# Interface mutations in a minibinder against a dinitrogenase cofactor biosynthesis domain

The target is a dinitrogenase iron-molybdenum cofactor biosynthesis domain-containing protein from Thermohalobacteraceae.

Target sequence: MKICFTSTGETMESKLDPRFGRCKYFIIYDTETKEHKTVENSGAISAHGAGVSAAQQVEEAGVDVVITGKLGPNAMNILSAANINGFSGNQVSLEENLKLYEEGKLEKITKPGKAHHGM

Starting binder, 67 residues: QTEEEYRERQETKRRYIRLLRRIAARRGTAESTRIAERALREAESGGFDDDDEPTEEEEERLRRERQ

Backbone model:
């Protein structure tokens, strides 16, 4: 299973980035191999379409789960259509969020956030 | 600037539609397919809303343009 985290930095020790479309990095963790891959979010600085771009990048990476802060309506539609489950992570390291996810302690995102003024 | 923003919004809309069509063609679950088809109908009828968060500078600029 592959889990995508939105991250402020390049390692699993980095803090979760609560922004989905404008996070600095995606970190894709494989629960079977326990390896991770770090991808710089190419859409983070785009004037428009950051949420759609991020959802496309995540969908194309073939992940099963996203752990982030909030999802906008368009990103939520893409991820839901692709059977990718979103979970709301905490403002702690990715390693800590992974543990919380495996313990069933993160909340599943079931409704999109309102289109954010700053998202 | 307004025309550039419109063009970029249309590019985002086209990417969104293309992606949802590709996902729908893969035939996931019945629910995932319904989600994709509903989102496509909404976007194709002119209901697309680019959900990007503007920067603080962009919000300030927009406020000034309305005055």
């Amino acid at each position: 299973m592959k889990i995508c985290f939105t991250s402020t930095g390049e390692t699993m020790e980095s803090k979760l980035d609560p922004r989905f479309g404008r996070c600095k990095y995606f970190i894709i963790y494989d629960t079977e191999t326990k390896e991770h891959k770090t991808v710089e979010n190419s859409g983070a600085i785009s004037a428009h379409g950051a949420g759609v771009s991020a959802a496309q990048q995540v969908e194309e990476a073939g992940v099963d789960v996203v752990i982030t802060g909030k999802l906008g309506p368009n990103a939520m539609n893409i991820l839901s259509a692709a059977n990718i489950n979103g979970f709301s992570g905490n403002q702690v390291s990715l390693e800590e969020n992974l543990k919380l996810y495996e313990e069933g302690k993160l909340e599943k995102i079931t409704k999109p956030g309102k289109a954010h003024h700053g998202m | 600037q307004t025309e550039e923003e419109y063009r970029e919004r249309q590019e985002t809309k086209r990417r969104y539609i293309r992606l949802l069509r590709r996902i729908a063609a893969r035939r996931g679950t019945a629910e995932s397919t319904r989600i994709a088809e509903r989102a496509l109908r909404e976007a194709e009828s002119g209901g697309f809303d680019d959900d990007d968060e503007p920067t603080e500078e962009e919000e300030e600029r927009l406020r000034r343009e309305r005055q």

The site centres on two target helices, which present a nonpolar patch (Val52, Ile78, Ala81, Ala82) bordered by Gln56, Asn74, Asn77 and the acidic pair Glu59 and Glu60. Nearby target loops carry Arg22 and His48. The binder covers the patch with helices 1 and 2, and its acidic loop reaches target Arg22. All structures and all effects of mutation are inferred from computational predictions rather than measured.

## Trial 1: Y16G/E53V

Applied to the starting binder, Y16G/E53V is predicted to be highly detrimental to binding. Binder Tyr16 originally rests against target Val52, Asn74 and Ile78 and hydrogen bonds to Asn77, while binder Glu53 contacts target Arg22, His117 and Met119. The variant cannot be placed reliably on the target. Glycine removes the aromatic ring and may destabilize helix 1, but its effect is not separable from that of E53V. The starting binder remains the working design.

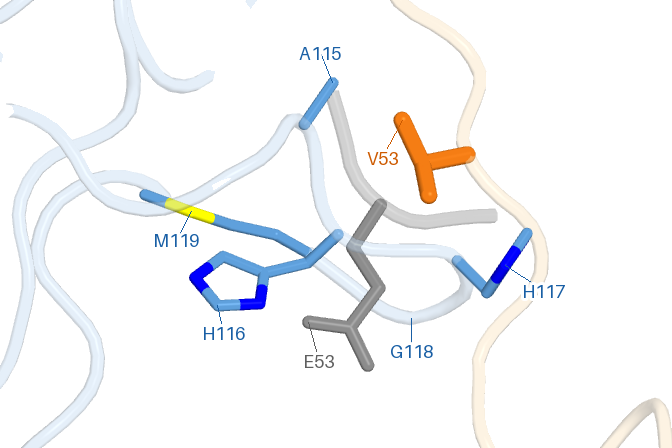
E53V, overlaid on the earlier pose, with the old side chain gray, the new one orange and target Ala115 to Met119 blue. Here and below, any dashes link polar atoms that lie close in one sampled model; the description keeps to bonds found in a majority of the models.

## Trial 2: S32G

If S32G is made, predicted binding to the target is better. Ser32, in binder helix 2, sits against target Ala81, whereas glycine only grazes Ser80, Ala81 and Asn83. Binder Thr29 gains a contact with target Asn83, suggesting that removing the side chain lets this end of the helix settle more comfortably. S32G enters the working design.

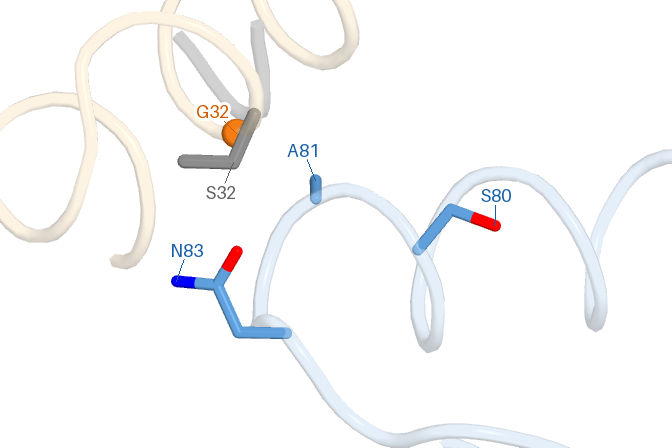
S32G beside target Ser80, Ala81 and Asn83.

## Trial 3: I23W

With I23W on the binder, computed affinity decreases relative to the working design. Tryptophan keeps this helix 1 position in contact with target Glu59, Ala81 and Ala82 and adds a hydrogen bond to Glu59. However, binder Arg22 loses its salt bridge to target Glu60, and binder Ile35 leaves target Ala81. The large indole probably crowds its neighbours, and Ile23 stays.

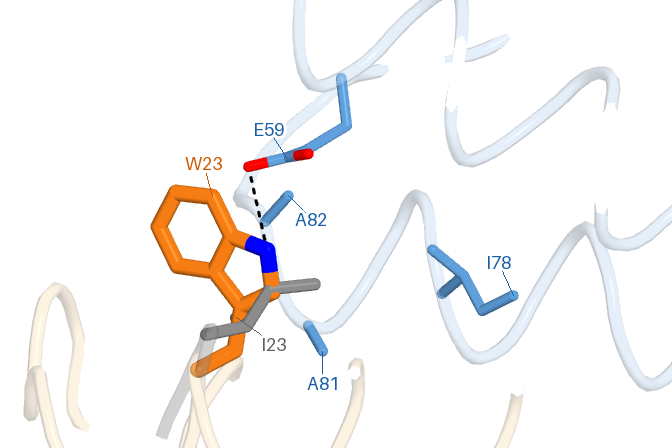
I23W among target Glu59, Ile78, Ala81 and Ala82.

## Trial 4: R15L

Given R15L, the binder is expected to bind the target about as well as before. Leucine lies against target Val52 and Gln56 as arginine does, so a nonpolar chain appears to supply much of what this helix 1 position needs. Binder Leu19 loses contact with target Ile78, and binder Glu53 loses a hydrogen bond to the backbone of target Arg22, at no evident net cost. Arg15 is retained.

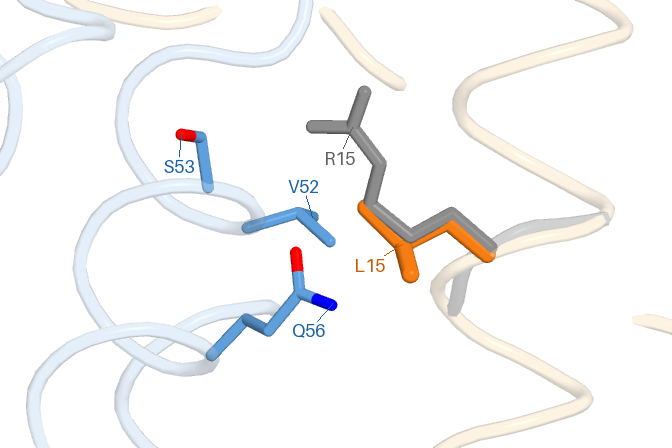
R15L beside target Val52, Ser53 and Gln56.

## Trial 5: Y16M/D51E

If Y16M/D51E is introduced, binding is predicted to weaken sharply. Methionine still meets target Val52, Asn74 and Ile78 but lacks the tyrosine's hydrogen bond to Asn77. In the working design, Asp51 of the binder loop hydrogen bonds to the backbone of target Asn74 and Ala75, at the start of a helix; the longer glutamate keeps only the packing against Gly72 and Pro73. The salt bridge from binder Arg22 to target Glu59 also disappears. Either mutation could be responsible, and neither is kept.

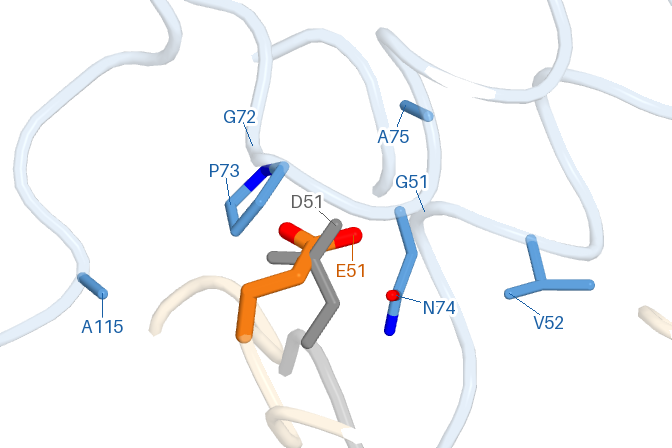
D51E near target Gly72, Pro73, Asn74 and Ala75.

## Trial 6: R9K

Taken alone, the R9K variant is modelled to bind about as tightly as the working design. Arg9 in binder helix 1 only brushes target His48. Lysine makes fuller contact, but binder Asp52 loses its own contact with that histidine. The charge is conserved and the two changes may offset each other. Arg9 remains.

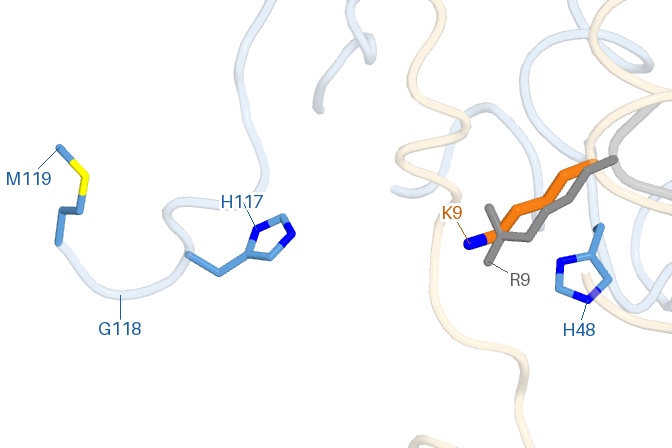
R9K with target His48, His117, Gly118 and Met119.

## Trial 7: G32N

Applied to the working design, G32N is predicted to be detrimental to binding. Asparagine hydrogen bonds to the backbone of target Ser80 and contacts Ala81 and Asn83, while binder Thr29 loses both its packing and its hydrogen bond with Asn83. Serine and asparagine both fare worse than glycine, which suggests that a side chain here obstructs a better fit. Gly32 stays.

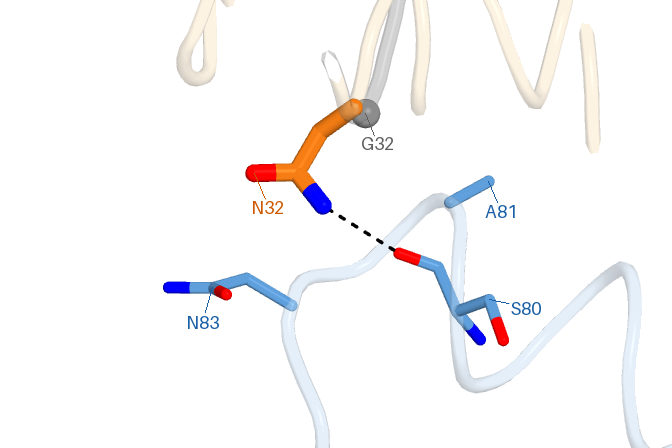
G32N beside target Ser80, Ala81 and Asn83.

## Trial 8: P54L/E59R

If P54L/E59R is made, binding is expected to be better. In the binder loop, Pro54 contacts target His116, whereas leucine lies against target Arg22. In binder helix 3, position 59 exchanges a marginal contact with target Arg19 for one with Ala47. Further away, binder Glu11 gains a hydrogen bond to target His48 and binder Arg15 reaches target Ser53, although binder Thr29 releases target Asn83. Replacing the rigid proline may let the binder reseat, but the charge reversal could also contribute. Both mutations join the working design.

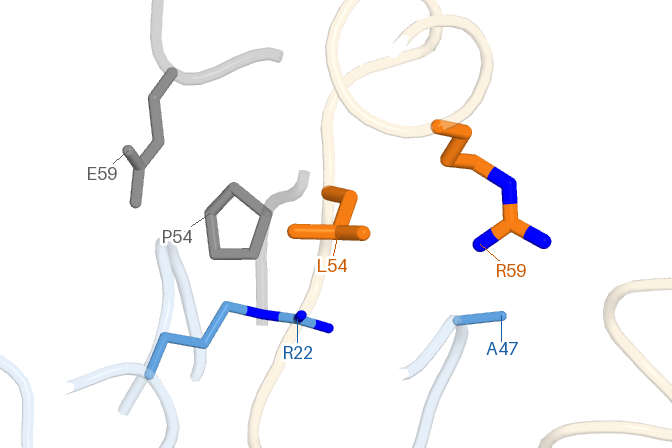
P54L/E59R near target Arg22 and Ala47, with the old binder overlaid on the new pose.

## Trial 9: E5D

With E5D on the binder, predicted affinity falls below that of the working design. Glu5 in binder helix 1 has no stable target contact. The shorter aspartate hydrogen bonds to target His48, as binder Asp50 now does, but binder Glu11 loses its bond to that histidine and binder Arg15 leaves target Ser53. The new partners apparently displace a more favorable arrangement, and Glu5 is retained.

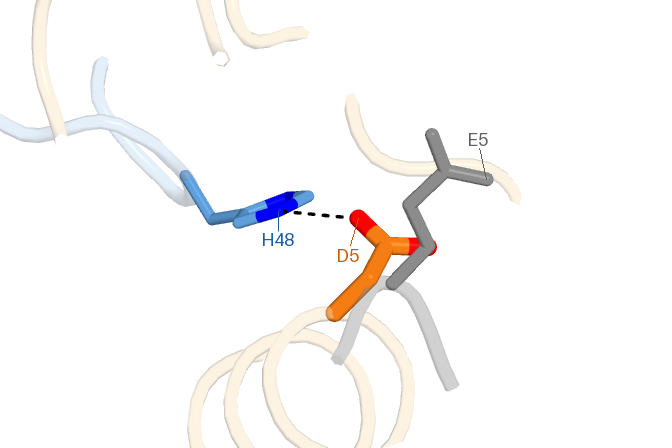
E5D beside target His48.

## Trial 10: E65R

Given E65R, the binder is predicted to bind essentially no differently. Neither side chain at this helix 3 position engages the target consistently, which probably explains why a charge reversal is tolerated. The working design is unchanged.

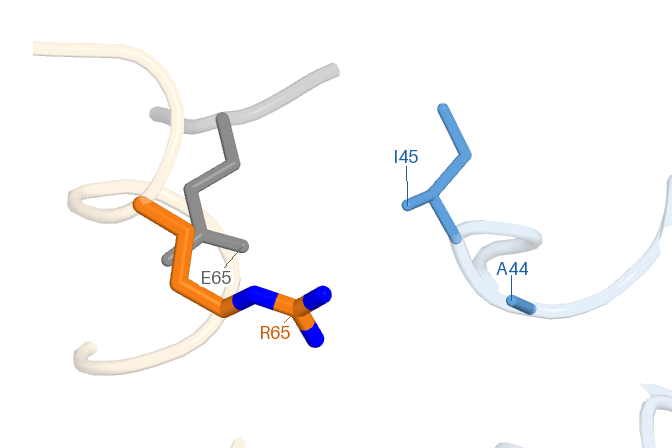
E65R with target Ala44 and Ile45, with the old binder overlaid on the new pose.

## Trial 11: R9F/E53P

If R9F/E53P is introduced, modelled binding weakens. Neither original residue holds a stable target contact in the current working design. Phenylalanine makes none either, while proline meets target His116. The binder loop gains contacts with target Gly21 and His48, but binder Glu11 loses target His48 and binder Arg15 loses target Ser53 and its hydrogen bond to Gln56. These helix 1 losses may outweigh the gains. The pair is not kept.

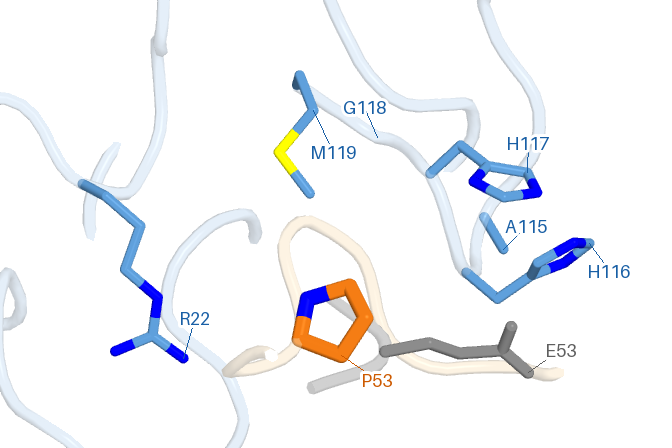
E53P with target Arg22 and Ala115 to Met119.

## Trial 12: R9F/T12A

The R9F/T12A variant is predicted to bind less tightly than the working design. Thr12 in binder helix 1 fits against target Gly49 and Val52. The smaller alanine gives up both and, together with binder Phe9, contacts target His48. Binder Glu11 and Arg15 again lose target His48 and Ser53, respectively. Reduced packing at position 12 is a plausible cost, but it is not isolated here. Neither mutation is carried forward.

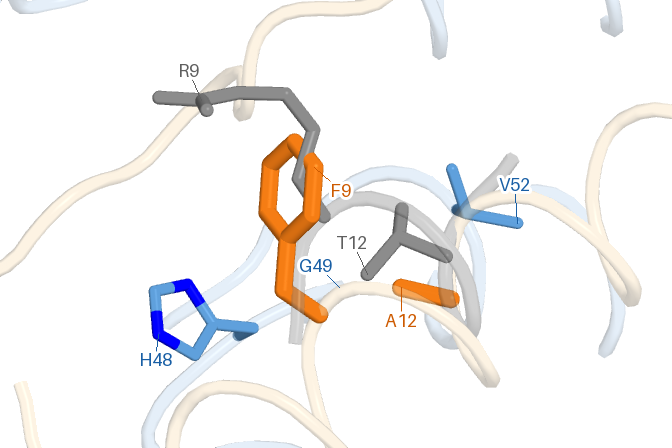
R9F/T12A beside target His48, Gly49 and Val52.

## Trial 13: R9F

Applied by itself, R9F is predicted to be detrimental to binding. Neither arginine nor phenylalanine contacts the target consistently, so the effect seems indirect. The links from binder Glu11 to target His48 and from binder Arg15 to target Ser53 disappear, as does the hydrogen bond from binder Asp51 to the backbone of target Ala75. R9F could therefore account for the two preceding outcomes without E53P or T12A being harmful. Arg9 stays.

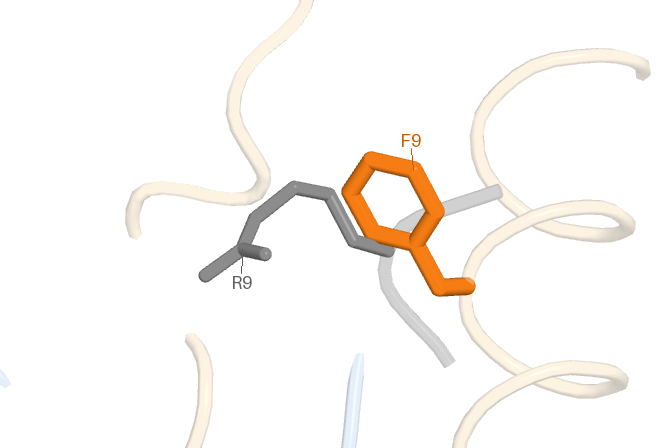
R9F, with no target residue close enough to be drawn.

## Trial 14: Q1P

If Q1P is made, binding is expected to be comparable. The binder's first residue has no lasting target contact in either form. Binder Thr29 regains target Asn83 and binder Asp51 loses target Pro73, shifts with no obvious link to the mutation. Gln1 is retained.

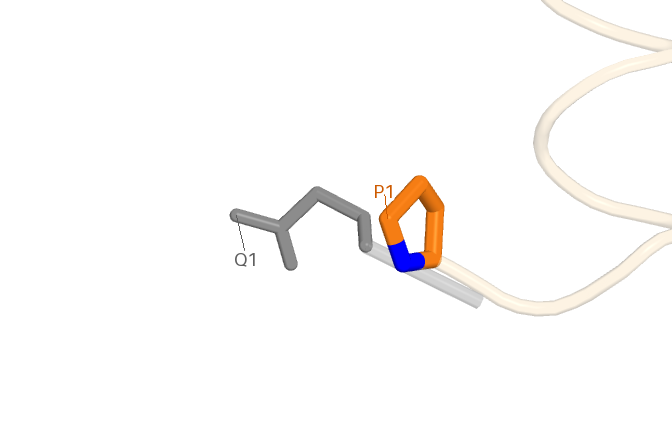
Q1P, with no target residue near enough to appear.

## Trial 15: E5D/D49V

With E5D/D49V on the binder, computed affinity decreases relative to the working design. Binder loop position 49 hydrogen bonds to target Asn74 through its own backbone, and valine preserves that bond. Binder Asp5 again bonds to target His48 as binder Glu11 lets go, and binder Arg15 loses target Ser53 and its hydrogen bond to Gln56. This resembles E5D alone, so D49V need not be the cause. Both are discarded.

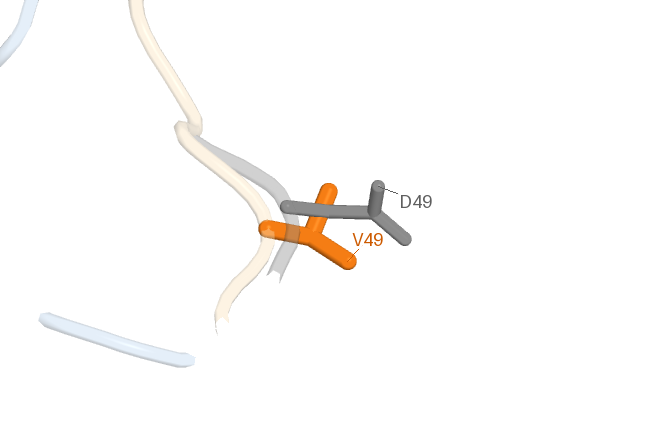
D49V, with no target residue close enough to be shown.

## Trial 16: L62I/R66M

Given L62I/R66M, the binder is predicted to bind much as before. In binder helix 3, isoleucine preserves the leucine's nonpolar contact with target Ile45, while position 66 moves from target Ser46 to Lys24. This edge of the interface appears tolerant of such exchanges. The working design is unchanged.

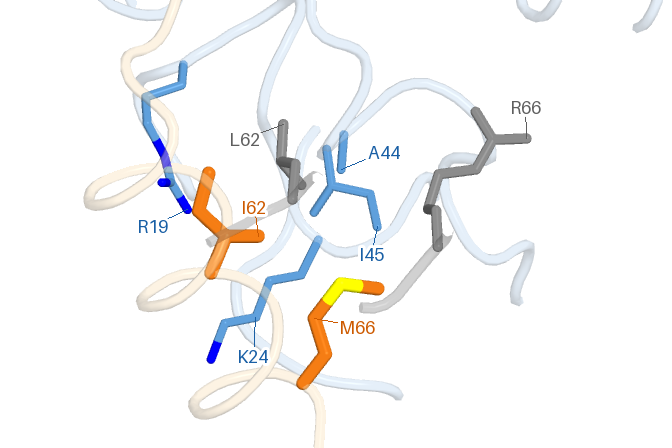
L62I/R66M near target Arg19, Lys24, Ala44 and Ile45, with the old binder overlaid on the new pose.

## Trial 17: Y16V/R59W

If Y16V/R59W is introduced, binding is expected to weaken greatly. Valine keeps contact with target Val52 and Asn74 but no longer reaches Ile78 or Asn77, the tyrosine's hydrogen-bond partner. Binder Thr12 loses target Gly49 and Val52, and the hydrogen bond to target His48 passes from binder Glu11 to Glu8. Tryptophan meets target Ala47 more fully than arginine does. The contacts point to loss of the tyrosine as the likelier cause, though R59W is not excluded. The pair is not kept.

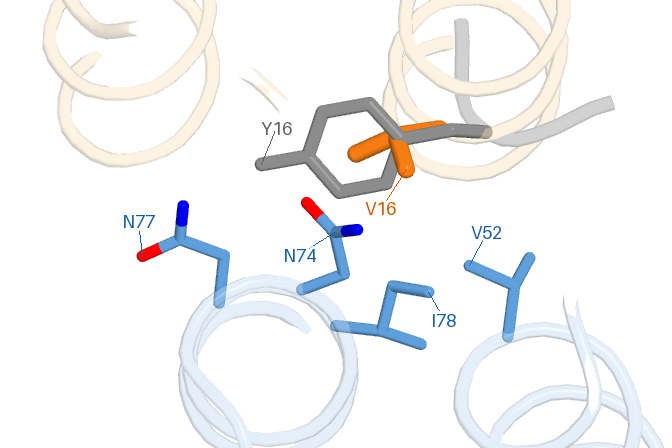
Y16V among target Val52, Asn74, Asn77 and Ile78.

## The resulting design and what the target favors

The best design carries S32G/P54L/E59R and is predicted to bind far better than the starting binder.

Final sequence: QTEEEYRERQETKRRYIRLLRRIAARRGTAEGTRIAERALREAESGGFDDDDELTEEERERLRRERQ

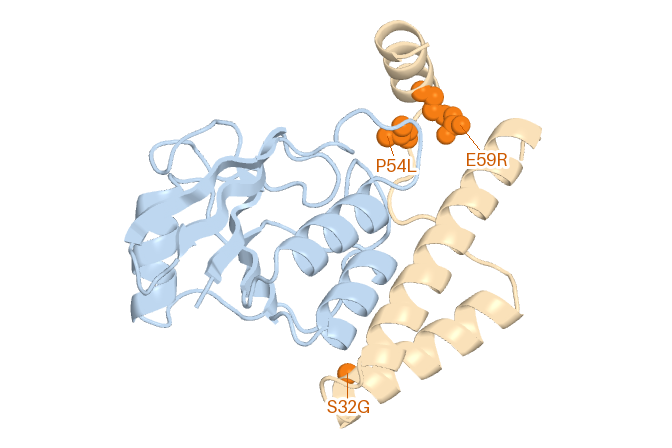
The whole final complex, with the target pale blue, the binder pale orange and side chains that differ from the start as orange spheres.

The predictions favor an interface carried by binder helix 1, with Tyr16 covering target Val52 and Ile78 and hydrogen bonding to Asn77. Every variant lacking this tyrosine fares far worse, although each also carries a second mutation. Binder Leu19, Leu20, Ile23 and Ile35 supply medium-sized nonpolar side chains around it, and binder Arg22 and Arg26 supply positive charge opposite the target's acidic pair. Glycine is preferred at binder position 32.

In the binder loop, the favored arrangement has a short acidic Asp51 bonding to the backbone of target Asn74 and Ala75, and Asp52 pairing with target Arg22. Binder Leu54 and Arg59 are supported as a pair. Once these are present, every variant with weaker predicted binding loses the hydrogen bond from binder Glu11 to target His48, so that bond appears worth preserving.

The predictions disfavor tryptophan at binder position 23, asparagine at 32, aspartate at 5 and phenylalanine at 9. The first three each add a hydrogen bond to the target while neighbouring contacts are lost, so a new contact should be weighed against those it displaces.